Client: The target is a winged helix-turn-helix transcription repressor DNA-binding protein from Lasallia pustulata: MTTHRNAQALSLLEDSATTGRSYVQDETGTREKLLSLTKSLSAAVELPSEAIQRMGWAEPARSAEVKIAGNLKLFDKLAEKEDVGLTAAELATESKADPILTSCIMRHLVAMNVVGEKGADHYVATPFSTALTEPKYRDGITYAYIPYLISL

The starting minibinder is: GKDSEFFEEAKRGFKRNKRLLSLAYNYVERRLDDDDDDDDDDREAAEVIKAAMEMIVAFFKAFLKEEEQ

Here is the predicted structure of the unmutated complex.
Amino acid sequence: MTTHRNAQALSLLEDSATTGRSYVQDETGTREKLLSLTKSLSAAVELPSEAIQRMGWAEPARSAEVKIAGNLKLFDKLAEKEDVGLTAAELATESKADPILTSCIMRHLVAMNVVGEKGADHYVATPFSTALTEPKYRDGITYAYIPYLISL
Amino acid sequence: GKDSEFFEEAKRGFKRNKRLLSLAYNYVERRLDDDDDDDDDDREAAEVIKAAMEMIVAFFKAFLKEEEQ
């Protein structure tokens, strides 16, 4: 089991590196292939306890955090700052939000790859968090979690 | 044993995420009590947080039944 997993992970890592070199040259299809390889690599190295925590608690919590962060315009504020970013204290002040909650949300959203981190408690936008400023992406979480909005 | 450590790590992760969702829910509930003009957004956020909480609690209960085996 462990020996097979280690060999699988190494093979996926090597394939990802090869595909990554093609990806930076904008070769057709390499983005999708690289995405598939990196997902498989992540699964190969993730411990069962980590997978359970991710699936069972972290991902549902991320959905709720994205909703409230969107309501507070945190993603909009990060998008305005581009690579400069904002600290949790600055985000909380500008959004008139609780600073402890803001820091907790942002740290978890970094761990879930929704936003970037420039330094301790200092956050930057990602392409995904910038997309969440658009209604069509922002509202998707709401529709997934509030059944009466999608009932027919 | 190793199985015990696995379940204890998972319990700690559950408690951390549940606490975060509880903090978020209490914050949104306080905003709803203020009767501001953004009540619809806050109601939607409260519903999303509630659904996420119910989901992680249900999953954790199933997880605990598996531990008893």

Where do they meet?

Consultant: Two binder helices cover a largely helical, hydrophobic site. Helix 1 runs past target Trp57, Ala61, Ile68 and Leu101, while helix 2 meets target Trp57, Pro60, Lys67, Tyr145 and Ile146. The structures are models, so every effect on binding is a prediction too.

Client: What happens with binder leucine 21 to isoleucine and aspartate 41 to asparagine?

Consultant: This mutant is expected to be a much weaker binder, with no reliable pose. Leu21 rests on target Ala61, and Asp41 makes a backbone hydrogen bond with target Asn71. Isoleucine's branching near the backbone may fit poorly, though either mutation could be responsible.

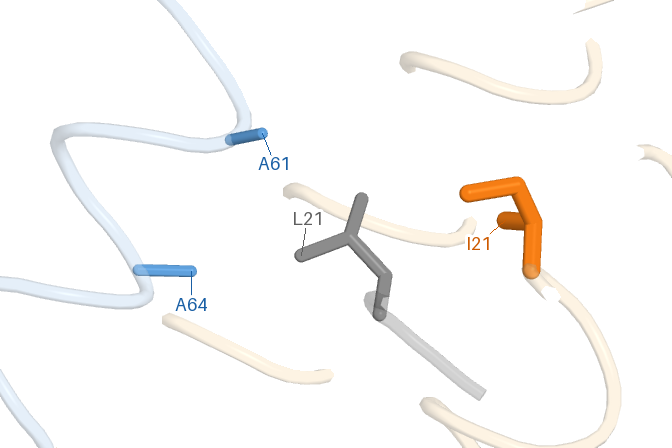
Leucine 21 to isoleucine, overlaid on the earlier pose near target Ala61 and Ala64, with the old side chain gray, the new orange and target residues blue. Dashes in these pictures mark polar contacts in a single prediction; the text counts only contacts that most of the models share.

Client: And alanine 24 to serine with valine 48 to alanine?

Consultant: They are expected to reduce affinity sharply. Ala24 only grazes the target, but Val48 nestles among target Ala64, Lys67, Tyr145 and Ile146. Shrinking it plausibly leaves a cavity, though the new placement is uncertain.

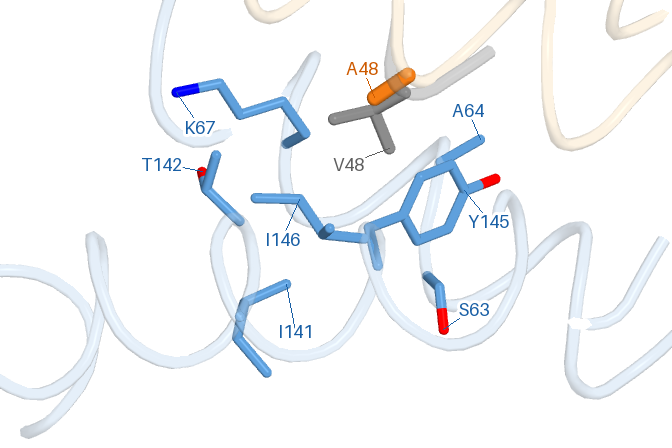
Valine 48 to alanine, near target Ala64, Lys67, Tyr145 and Ile146.

Client: What about asparagine 17 to leucine with isoleucine 56 to methionine?

Consultant: This pair is expected to enhance affinity greatly and becomes the incumbent, the design to beat. Leu17 keeps asparagine's contacts with target Trp57 and Ala61 and adds Ala58 and His108. Met56 keeps target Trp57 and Pro60 and adds Ala61. Better nonpolar packing probably outweighs the loss of binder Glu9's hydrogen bond to target Ser49.

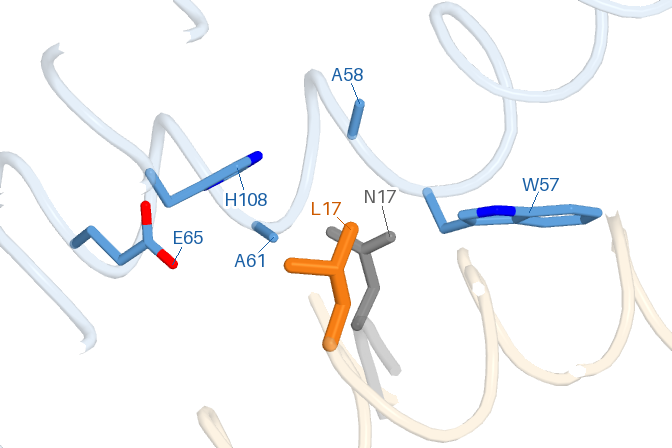
Asparagine 17 to leucine, near target Trp57, Ala58, Ala61 and His108.

Client: How do leucine 20 to isoleucine and alanine 24 to arginine compare?

Consultant: They are computed to be highly unfavorable, leaving no dependable model of the complex. Leu20 fits against target Glu65, Cys104 and Ile105. Reshaping it may spoil that fit, or arginine may put an unwelcome charge beside target Ile68 and Leu101.

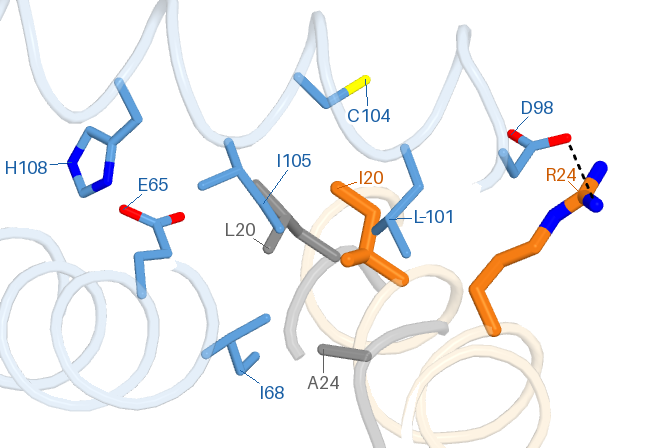
Leucine 20 to isoleucine and alanine 24 to arginine, near target Ile68, Leu101, Cys104 and Ile105.

Client: Suppose we take arginine 16 to glutamine and phenylalanine 63 to aspartate?

Consultant: A much weaker binder is expected, and its placement is unresolved. Arg16 has no lasting target contact, whereas Phe63 leans on target Trp57. Replacing that ring with a negative charge seems the likelier problem.

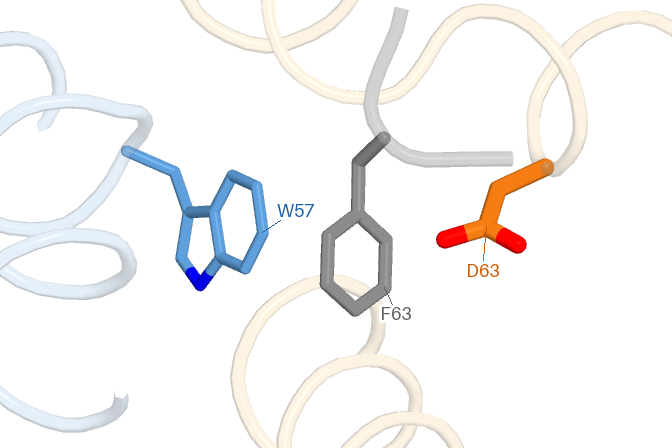
Phenylalanine 63 to aspartate, overlaid on the earlier pose beside target Trp57.

Client: What of alanine 10 to asparagine with leucine 20 to tyrosine?

Consultant: These are expected to reduce affinity severely, with no trustworthy pose. Ala10 lies against target Gln53 and Trp57, and Leu20 against target Cys104 and Ile105. Both replacements are larger and more polar, so either might crowd its spot.

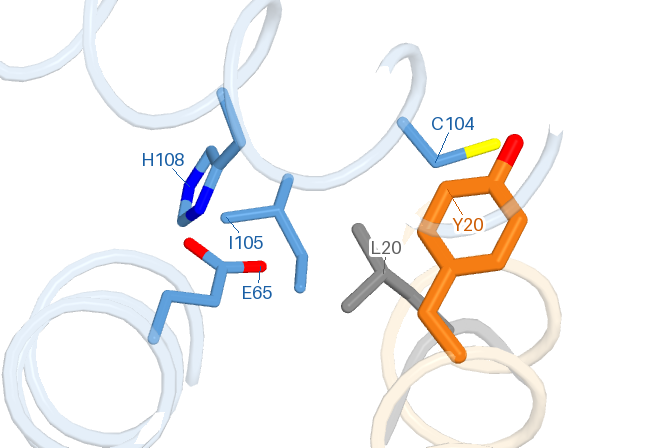
Leucine 20 to tyrosine, near target Glu65, Cys104, Ile105 and His108.

Client: And alanine 24 to methionine with phenylalanine 59 to tyrosine?

Consultant: Affinity is expected to stay about the same, so the incumbent remains. Met24 reaches target Ala64, Glu65, Ile68 and Ile105, filling space alanine leaves open. However, Tyr59 keeps only target Gly56, losing Ile52 and Trp57, and binder Leu20 loses some packing. Gains and losses may cancel.

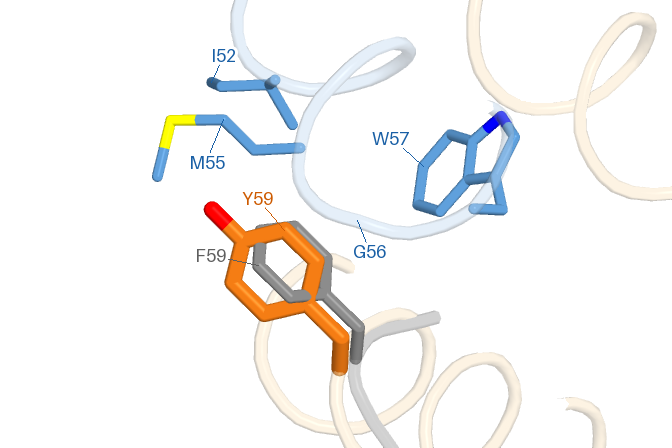
Phenylalanine 59 to tyrosine, near target Ile52, Gly56 and Trp57.

Client: How about leucine 20 to tryptophan with alanine 45 to leucine?

Consultant: The combination is computed to be very unfavorable and finds no convincing pose. Tryptophan may be too bulky for Leu20's place by target Cys104 and Ile105, and leucine may overfill Ala45's place against target Lys67.

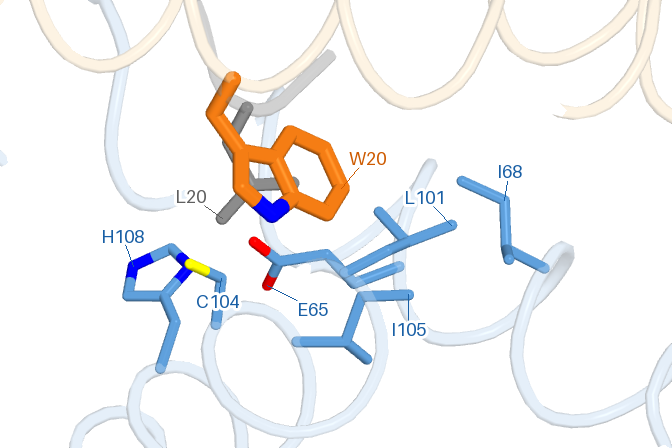
Leucine 20 to tryptophan, near target Glu65, Cys104, Ile105 and His108.

Client: What follows from methionine 56 to phenylalanine and phenylalanine 59 to threonine?

Consultant: The mutant is expected to be a far weaker binder, and its pose is unclear. A rigid ring may not follow target Trp57, Pro60 and Ala61 as flexible Met56 does. Threonine also removes the ring covering target Ile52, Gly56 and Trp57, so the cause is ambiguous.

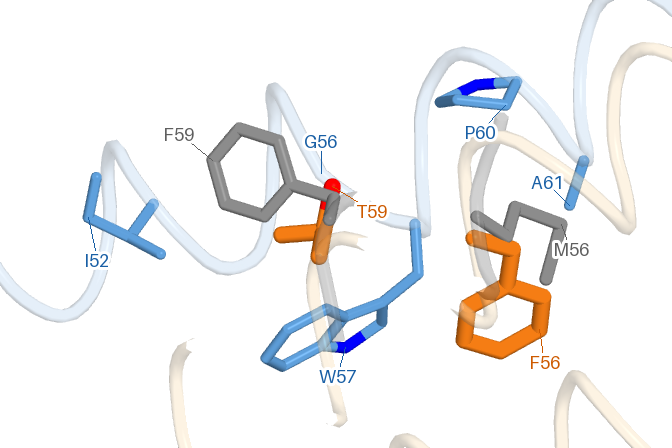
Methionine 56 to phenylalanine and phenylalanine 59 to threonine, near target Ile52, Gly56, Trp57 and Pro60.

Client: And leucine 21 to methionine with arginine 31 to phenylalanine?

Consultant: Together they are expected to reduce affinity greatly. Met21 keeps target Ala61 and Ala64 and picks up Glu65, which binder Leu20 loses. Phe31 gives up arginine's faint touch on target Leu72. These small shifts don't explain so large a drop.

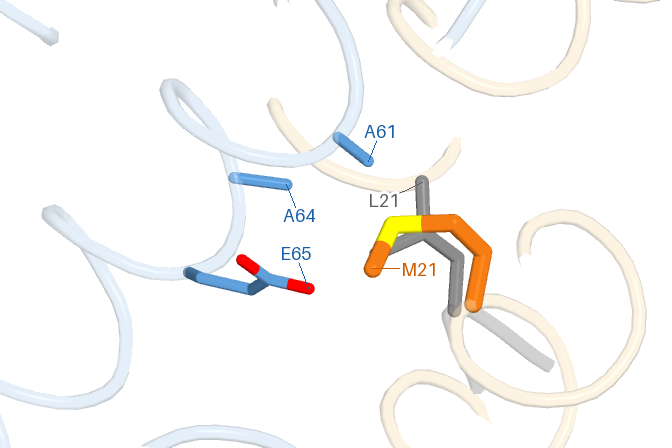
Leucine 21 to methionine, near target Ala61, Ala64 and Glu65.

Client: What if arginine 16 and leucine 17 both go to serine?

Consultant: That is computed to be strongly unfavorable. Position 16 has no stable target contact either way, but Ser17 retains only target Trp57, losing Ala58, Ala61 and His108. Serine is probably too small and polar for this patch.

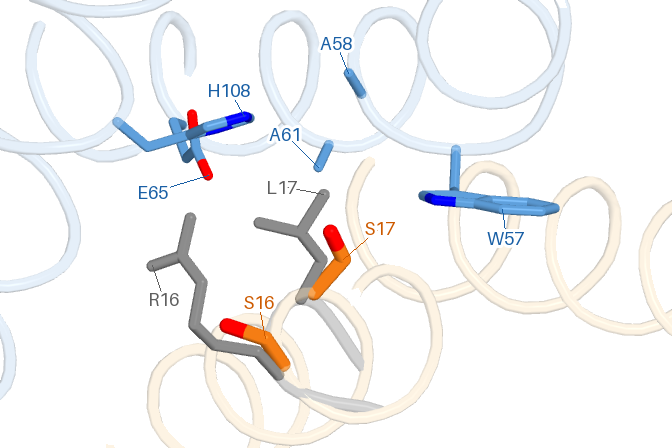
Arginine 16 and leucine 17 to serine, with target Trp57, Ala58, Ala61 and His108.

Client: What about alanine 52 to tyrosine with phenylalanine 60 to glycine?

Consultant: A far weaker binder is expected, without a credible pose. Ala52 sits against target Pro60, where tyrosine may not fit. Glycine removes Phe60's packing against target Trp57 and could loosen the helix.

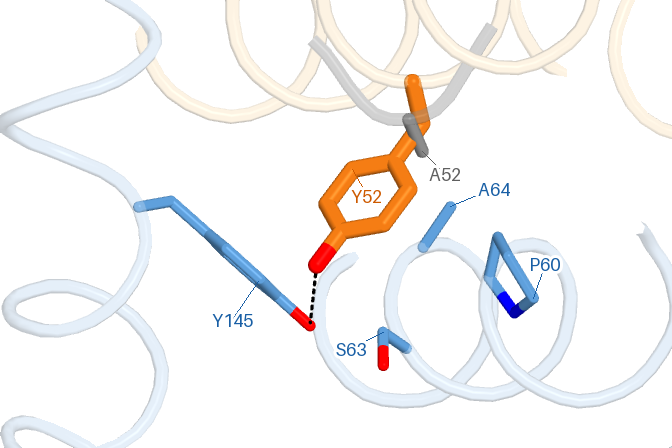
Alanine 52 to tyrosine, near target Pro60, Ala64 and Tyr145.

Client: And glycine 13 to serine with alanine 24 to methionine?

Consultant: This mutant is expected to be a stronger binder and becomes the incumbent. Where glycine merely brushes the target, Ser13 hydrogen-bonds to target Trp57. Met24 again fills the space by target Ala64, Glu65, Ile68 and Ile105. Since Met24 with Tyr59 is computed to be neutral, Ser13 may help, Tyr59 may hurt, or both.

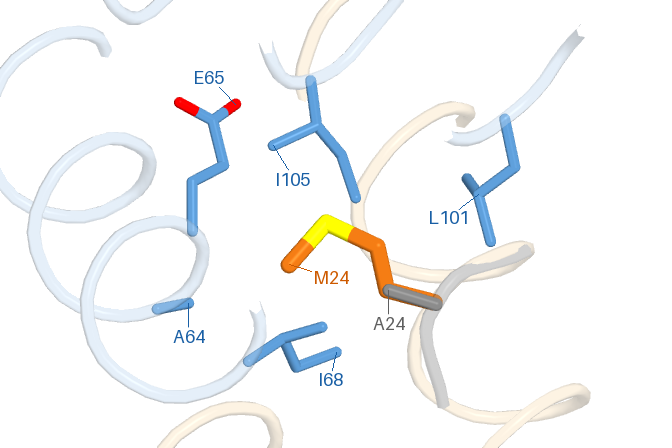
Alanine 24 to methionine, near target Ala64, Glu65, Ile68 and Ile105.

Client: How do glutamate 44 to threonine and glutamate 47 to phenylalanine fare?

Consultant: They are expected to reduce affinity. Thr44 still touches target Lys67 but loses the salt bridge to it. Phe47 keeps target Ile146 and gains Leu149, but forfeits a hydrogen bond to Tyr148. The new packing apparently doesn't repay the lost polar interactions.

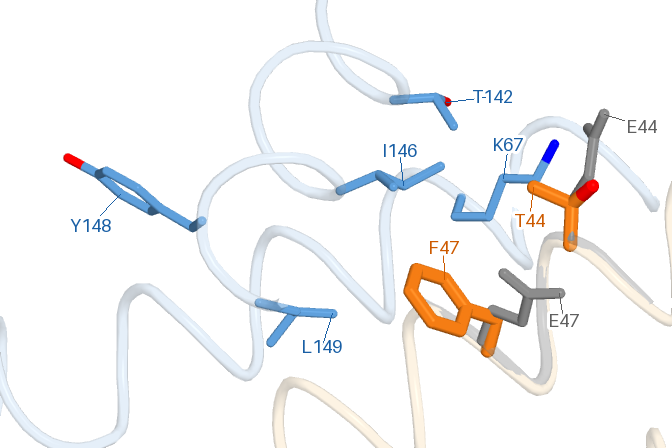
Glutamate 44 to threonine and glutamate 47 to phenylalanine, near target Lys67, Ile146, Tyr148 and Leu149.

Client: What about phenylalanine 6 to leucine with phenylalanine 59 to asparagine?

Consultant: The pair is computed to be favorable and takes over as incumbent. Leu6 keeps target Leu47 but lets go of Ser49. Asn59 leaves target Ile52, stays against Gly56 and hydrogen-bonds to its backbone. Glycine leaves its backbone accessible, which may suit an amide, although Leu6 could also contribute.

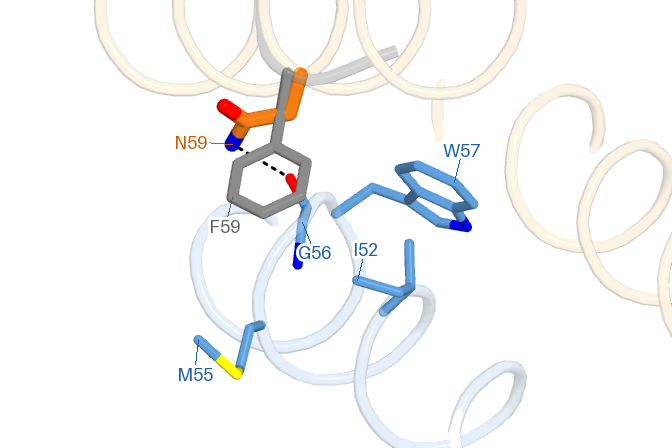
Phenylalanine 59 to asparagine, near target Ile52, Gly56 and Trp57.

Client: And phenylalanine 14 to isoleucine with glutamate 47 to aspartate?

Consultant: These are expected to reduce affinity steeply, leaving the pose in doubt. Isoleucine lacks the flat ring that Phe14 sets against target Trp57, and aspartate may be too short to reach target Ile146 as Glu47 does.

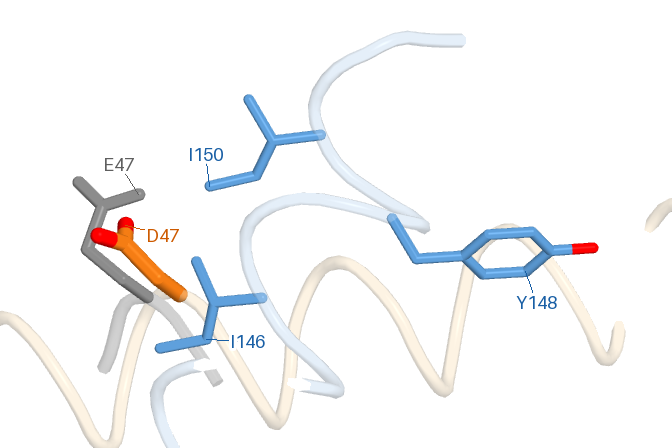
Glutamate 47 to aspartate, near target Ile146 and Tyr148.

Client: Which design comes out best overall?

Consultant: The incumbent, carrying Leu6, Ser13, Leu17, Met24, Met56 and Asn59, has a confidently modeled interface and is expected to be a much stronger binder than the start. Its sequence is: GKDSELFEEAKRSFKRLKRLLSLMYNYVERRLDDDDDDDDDDREAAEVIKAAMEMMVANFKAFLKEEEQ

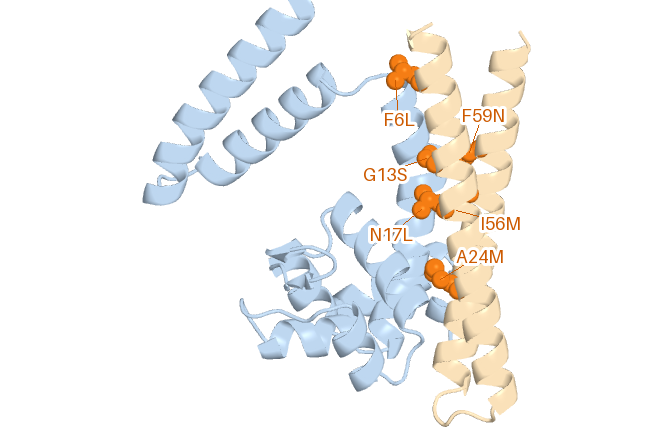
The final complex, with the target pale blue, the binder pale orange and side chains that differ from the start as orange spheres.

Client: So what does this target want?

Consultant: The predictions favor a fitted hydrophobic face, though paired mutations leave each residue's share uncertain. Binder Phe14, Phe60 and Phe63 gather around target Trp57, while Leu17 and Met56 bridge it and target Ala61. Leucines at 20 and 21, methionine at 24 and valine at 48 fill the neighboring surface, and small alanines suit the close approaches at 10, 45 and 52.

Polar side chains are favored where they have partners: Ser13 with target Gln53 and Trp57, Asn59 with the backbone of target Gly56, and Glu44 with target Lys67. Glutamate is also preferred at 47, against target Ile146. The predictions argue against shrinking 17 or 48, putting bulky rings at 20, 52 or 56, placing charge at 24 or 63, and stripping the aromatic side chains around target Trp57.